Scientist: The target is elongation factor P from Bradyrhizobium sp.: MKVIASSIRKGNVIEQDGKLYVVVTAENIHPGKGTPVSQIEMRRISDGVKISERYKTTDQVEKVTIEERNYTYLYEDPDGFHFMNPETYDQVLVPKDVVGSQAAYLQENMTVKLSMHDVVPVSIALPQRVTLEVVDTEPVTKGQTASSSYKPAVLSNGVRTGVPPHITVGTRIVVMTEDGSYCERAKD

The starting minibinder is: MESLRERTIEVALKIIRDALRRGRTFPSAEDFLRFAAFAFRMAYRLVRPRLRRERERRRRRGRRQ

Predicted starting complex, target first:
Amino acid sequence: MKVIASSIRKGNVIEQDGKLYVVVTAENIHPGKGTPVSQIEMRRISDGVKISERYKTTDQVEKVTIEERNYTYLYEDPDGFHFMNPETYDQVLVPKDVVGSQAAYLQENMTVKLSMHDVVPVSIALPQRVTLEVVDTEPVTKGQTASSSYKPAVLSNGVRTGVPPHITVGTRIVVMTEDGSYCERAKD
Amino acid sequence: MESLRERTIEVALKIIRDALRRGRTFPSAEDFLRFAAFAFRMAYRLVRPRLRRERERRRRRGRRQ
Repeated sequence: MKVIASSIRKGNVIEQDGKLYVVVTAENIHPGKGTPVSQIEMRRISDGVKISERYKTTDQVEKVTIEERNYTYLYEDPDGFHFMNPETYDQVLVPKDVVGSQAAYLQENMTVKLSMHDVVPVSIALPQRVTLEVVDTEPVTKGQTASSSYKPAVLSNGVRTGVPPHITVGTRIVVMTEDGSYCERAKD
Repeated sequence: MESLRERTIEVALKIIRDALRRGRTFPSAEDFLRFAAFAFRMAYRLVRPRLRRERERRRRRGRRQ
């Protein structure tokens, strides 16, 4: 759908030269003299390359319609991450660049939301929180410190995060998939 | 129950065939069997909740009659 450039916002997807871009930032600039412009920073979905474009605010750009669909994670291979629609059993490959650093939190049978343009995934949303096991951290020391400072830990998916001092190896914890930050001990 | 097994086989084969179509190779028969076992496990996990939802929908329609 053609829209004016000044209407483009962060998170929108545009098509340019047969390629899809996710808008990272969009700023409308109204100089005291000269033509107003829309400065758009965006990331090409196919390879993750970030580009910056300057449009007249009235220039038309192709904004694509995005549909969210639930998919279940299957497995990873060198080409990326494979998912299946739990209703249709259609399979889709999501490139590593689209999943990014959140790939470490993918788990078997996890349901994610894929943002789709037709049948092409353009972004992924994992559940906000995930349960993981602590596989390495400092043992609890006597009274070495009464500090509430978090200590380093390595999780079962290889992610490093900070945990409260009382957390020991083997503890199941809930973390944020956005950044791995500690939320709480898992309730079992 | 028979529908669960047949649907699971169908979905597992979709996973396996898609992997082969994409050019995935298996160094040994054991590696292939491990992938096949995984495909069946994932298929079961996908199919079981869907069949539950389908049975629940039929139950609701039957109650309205």

Colleague: Every structure and outcome here is computed, and no binding has been measured.

Scientist: What does R22K/R50Q do to the binder?

Colleague: Predicted affinity falls. On the binder's first helix, R22 lies against target H82 and L93, whereas lysine keeps only H82. On the second helix, Q50 hydrogen-bonds to target Y89 in place of arginine's bond to the E87 backbone. Binder R53 also loses its salt bridge to E87, so a looser hold on that acidic loop may contribute.

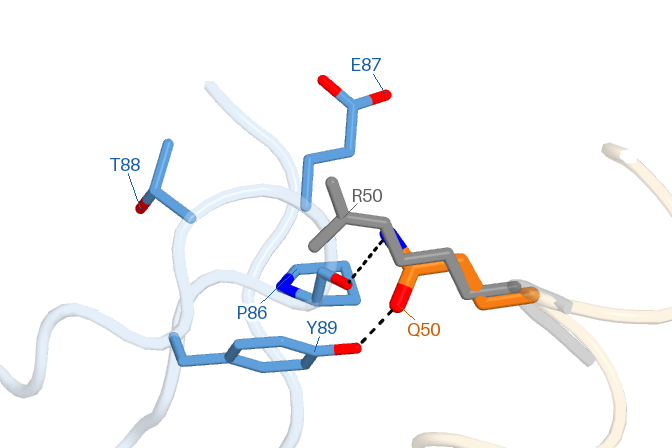
R50Q near target E87 and Y89, with the old side chain gray, the new one orange and target residues blue. Throughout, dashed lines are the polar contacts of just the one model drawn; some don't hold up in repeat predictions, and the text doesn't count them.

Scientist: How does R24K/L46A compare with the starting design?

Colleague: It is a much poorer predicted binder. Binder L46, on the second helix, rests against target T72, M84 and P86, while alanine touches only Y89. The first helix also loses contacts with target L74, M84 and L93. In the binder's loop, K24 sits closer against target Y75 than arginine does. Lost hydrophobic packing is the likelier cause, though neither substitution appears alone.

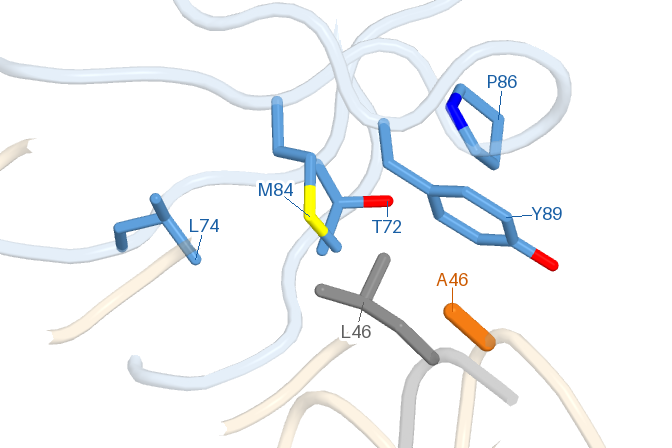
L46A with target T72, M84, P86 and Y89.

Scientist: What about I9T/D18R?

Colleague: Predicted binding is improved, and this mutant becomes the baseline. Both sites are on the first helix. Position 9 has no lasting target contact either way, and position 18 lies against target Q91 as either residue. Binder R22 gains salt bridges to target D77 and D79, although it leaves L93 and binder K14 stops resting on Y89. Replacing a negative charge with a positive one plausibly suits this acidic neighborhood, but the credit belongs to the pair.

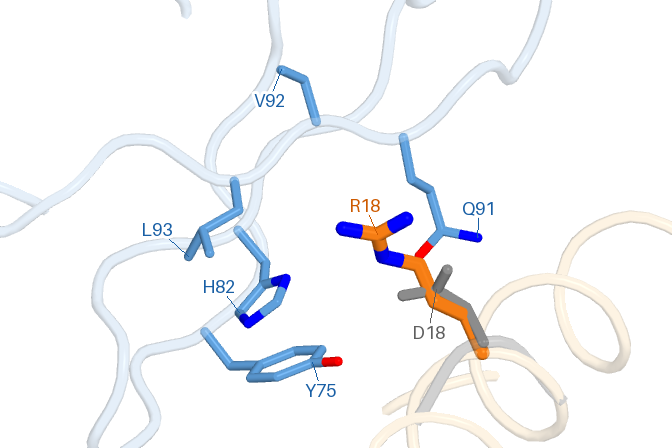
D18R near target H82, Q91 and L93.

Scientist: And K14M/F38K on that baseline?

Colleague: Predicted binding is essentially unchanged, so the baseline stays. Position 14, on the first helix, keeps its backbone hydrogen bond to target Q91. On the second helix, F38 lies against target L74, Y75 and E108, which lysine only grazes. Either that ring is dispensable or methionine offsets its loss.

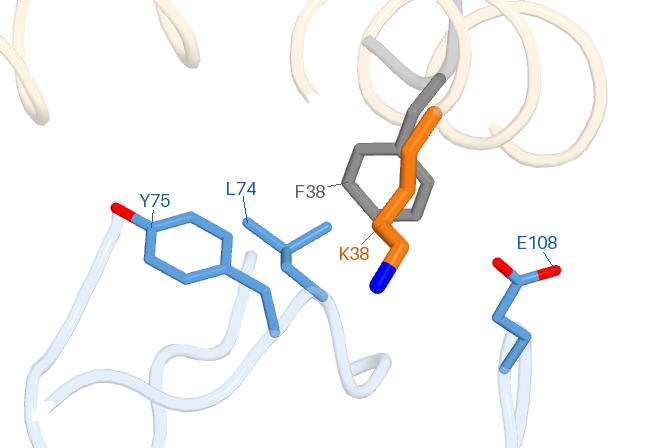
F38K beside target L74, Y75 and E108.

Scientist: What happens with K14M/F38H/V47A?

Colleague: Predicted affinity rises, and all three substitutions join the baseline. H38 hydrogen-bonds to the backbone of target L74 and stays against E108. M14 keeps the Q91 bond and adds contact with target Y89, from which the smaller A47 on the second helix largely withdraws. Binder R7 gains a hydrogen bond to Y89 and I15 reaches target Y75, while R22 loses D77 and M42 loses L74. Histidine offers a ring that can also bond to a strand's backbone, which may help, but its share is not isolated.

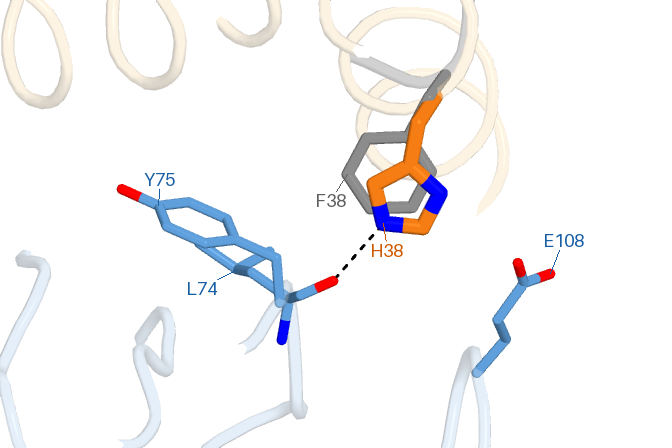
F38H beside target L74, Y75 and E108.

Scientist: How does I16V/A36V/R52E fare?

Colleague: It is about as good a predicted binder as the baseline, and is not carried forward. Position 16 on the first helix and positions 36 and 52 on the second make no sustained target contact before or after. That probably explains why even a charge reversal matters so little.

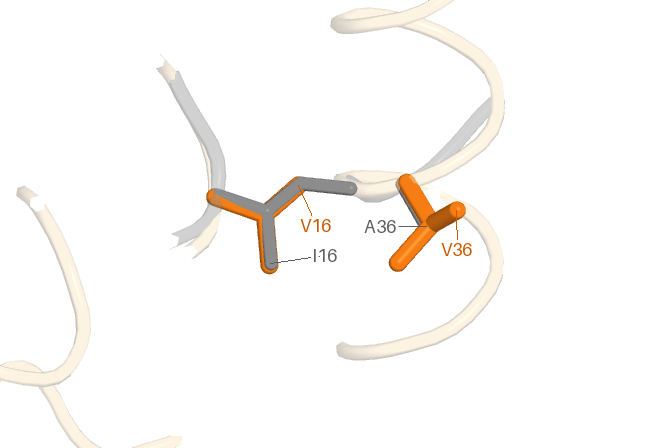
I16V and A36V, with no target residue close enough to be drawn.

Scientist: What is the effect of R22I/R45Y/R50L?

Colleague: Predicted binding is sharply reduced. In the baseline, binder R22 forms a salt bridge with target D79, while R45 and R50 on the second helix pair with target E108 and E87. None of the replacements is charged, so none can preserve that pairing. The mutant has no reliable placement on the target, leaving its new contacts unknown.

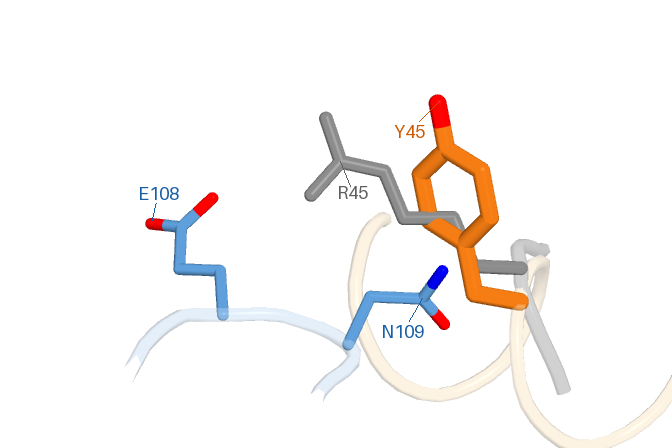
R45Y laid onto the earlier design's pose, near target E108 and N109.

Scientist: And R22H/A47T?

Colleague: That is a poorer predicted binder. H22 still rests on target H82, but meets D79 through a hydrogen bond instead of a salt bridge. T47 restores fuller contact with target Y89, while binder I15 loses Y75. A mostly neutral histidine may serve the acidic loop less well than arginine, though threonine could also contribute.

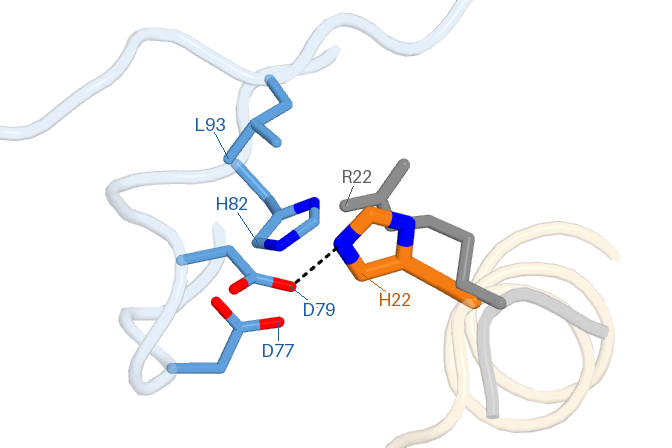
R22H among target D77, D79, H82 and L93.

Scientist: What does I15Y/R50Y give?

Colleague: Predicted affinity falls steeply, and the binder's position becomes uncertain. Baseline I15 nestles against target L74, Y75 and M84, where a tyrosine may be too bulky. Y50 also gives up the charge that pairs with target E87. Either could account for the drop.

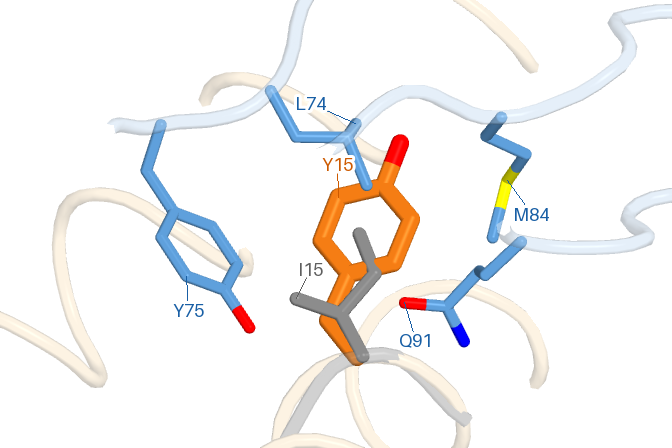
I15Y laid onto the earlier design's pose, near target L74, Y75 and M84.

Scientist: How about R24Q/M42L?

Colleague: Predicted binding is greatly reduced, with no dependable arrangement of the complex. Binder R24 only brushes target Y75, E76 and D77, and M42 on the second helix lies against target E108. Glutamine removes a positive charge near acidic residues, and branched leucine may fit less easily than flexible methionine. Still, those modest contacts do not explain so large a loss.

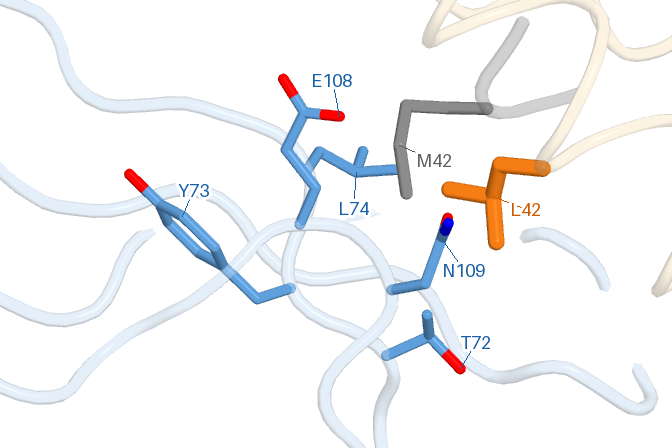
M42L near target L74, E108 and N109.

Scientist: What comes of I15Q/R24N?

Colleague: It is a far poorer predicted binder, and how it would dock is unclear. Glutamine puts a polar amide where isoleucine covers the largely nonpolar patch of target L74, Y75 and M84, which could be costly. Asparagine also removes the binder loop's charge near target E76 and D77, so the effects cannot be separated.

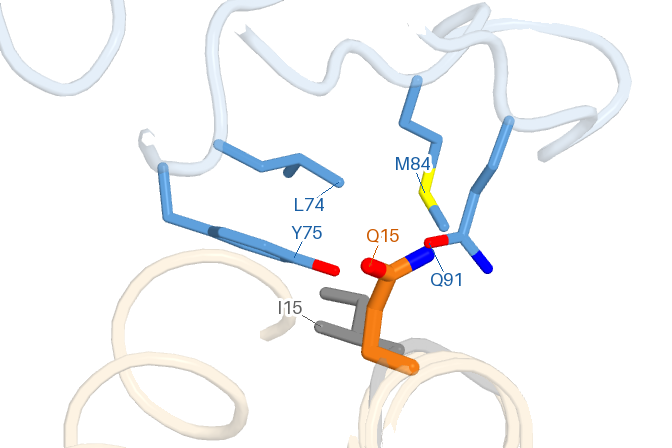
I15Q laid onto the earlier design's pose, beside target L74, Y75 and M84.

Scientist: And M14K/A19W?

Colleague: Predicted affinity drops a long way, and no trustworthy binding geometry emerges. The mutant gives up the methionine resting on target Y89, and puts tryptophan where A19, on the first helix, just skims target Y75. Earlier baselines dock with K14, so crowding by tryptophan seems the likelier problem, although lysine may behave differently in this background.

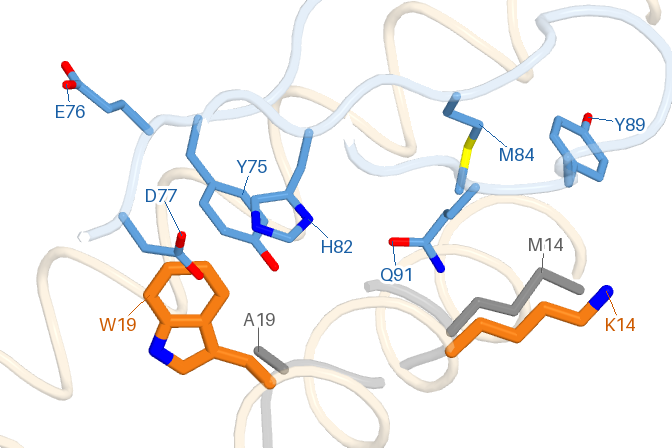
A19W and M14K laid onto the earlier design's pose, near target Y75, D77, Y89 and Q91.

Scientist: What does A19I/R24N do?

Colleague: Predicted binding is strongly reduced, again without a credible docked structure. Isoleucine adds branched bulk beside target Y75, and the results with both isoleucine and tryptophan fit a shortage of room at position 19. But R24N removes the charge near target E76 and D77, and also occurs in another much poorer predicted binder, so the cause stays ambiguous.

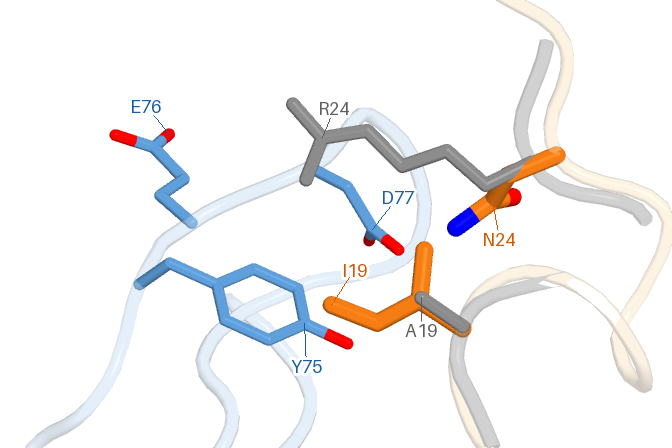
R24N and A19I laid onto the earlier design's pose, beside target Y75, E76 and D77.

Scientist: How does R18Q/R22Q/R41L compare?

Colleague: Predicted affinity falls. Q18 stays against target Q91 but lacks the hydrogen bond that R18 makes to H82 in the baseline. Q22 loses the salt bridge to target D79 and only grazes H82. On the second helix, L41 gives up arginine's salt bridge to target E108 and has no lasting contact. Binder M42 regains target L74, while I15 loses Y75. Weaker charge complementarity is a reasonable explanation.

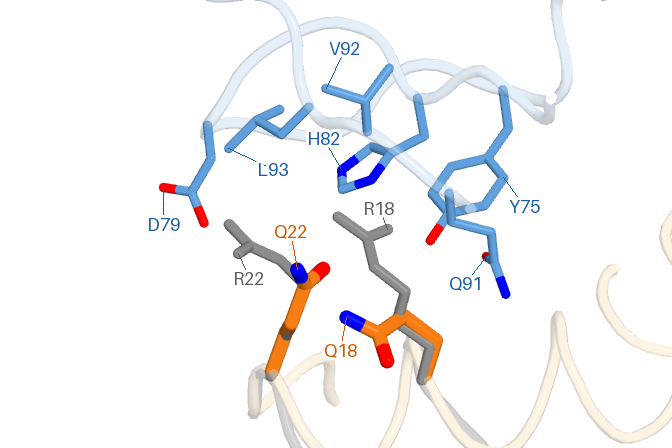
R18Q and R22Q near target D79, H82 and Q91.

Scientist: What about R18K/F35N/R53I?

Colleague: This mutant is a much poorer predicted binder. K18 remains against target Q91 and hydrogen-bonds to its backbone instead of to H82. On the second helix, N35 loses phenylalanine's contact with target Y75, and I53 loses arginine's salt bridge to target E87. Binder I15 also leaves Y75, and R22 regains a salt bridge to target D77. Uncovering Y75 while loosening the hold on E87 probably outweighs that gain.

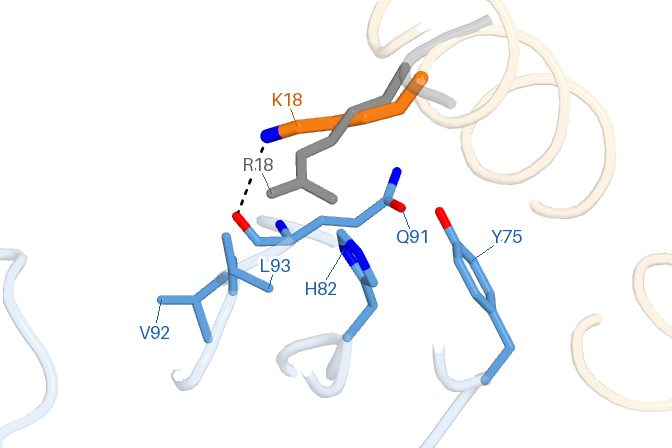
R18K near target H82 and Q91.

Scientist: And I15V/R22Y/R41K?

Colleague: Predicted binding is heavily reduced, and the binder cannot be placed with confidence. Valine is shorter than isoleucine and may underfill the space by target L74, Y75 and M84. Tyrosine cannot form a salt bridge with target D79, and lysine keeps the charge facing target E108 but with less reach. No single substitution can be blamed.

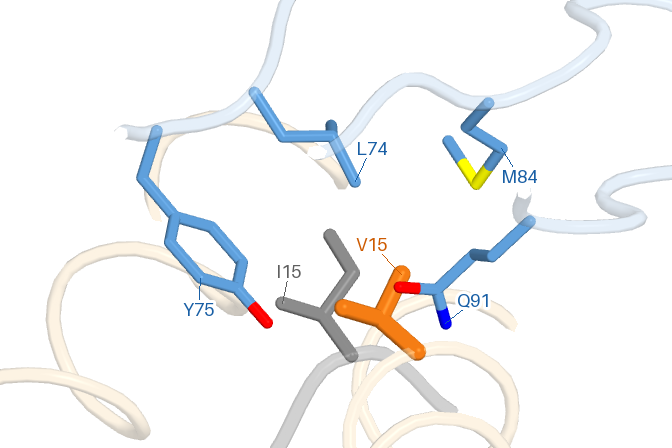
I15V with target L74, Y75 and M84.

Scientist: Which design is best overall?

Colleague: The baseline carrying I9T/K14M/D18R/F38H/V47A, a better predicted binder than the start, with a confidently modelled interface: MESLRERTTEVALMIIRRALRRGRTFPSAEDFLRFAAHAFRMAYRLARPRLRRERERRRRRGRRQ

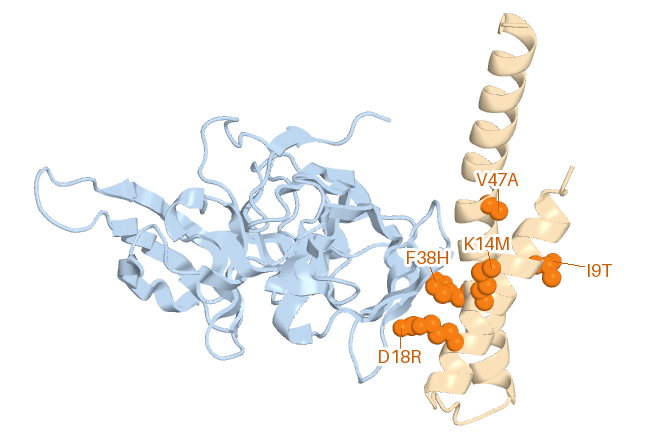
The whole final complex, with the target pale blue, the binder pale orange and side chains that differ from the start as orange spheres.

Scientist: What does this target want from a binder?

Colleague: The predictions favor a hydrophobic center surrounded by positive charge. In the center, binder V11 and M14 meet target Y89, I15 covers L74, Y75 and M84, F35 rests on Y75, and L46 covers T72, M84 and P86. Around it, arginines serve the target's acids: binder R22 pairs with D79, R41 and R45 with E108, and R50 and R53 with E87. Hydrogen bonds complete the interface, from binder R7 to target Y89, R18 to H82, and H38 to the L74 backbone.

The predictions disfavor mutants that remove those arginines, shrink L46, make position 35 polar, or alter the size or polarity of I15. They also favor keeping A19 small and retaining R24 and M42, though the reasons are less clear. Positions 16, 36 and 52 appear more forgiving. Because every mutant combines substitutions, each preference at a single position remains an inference.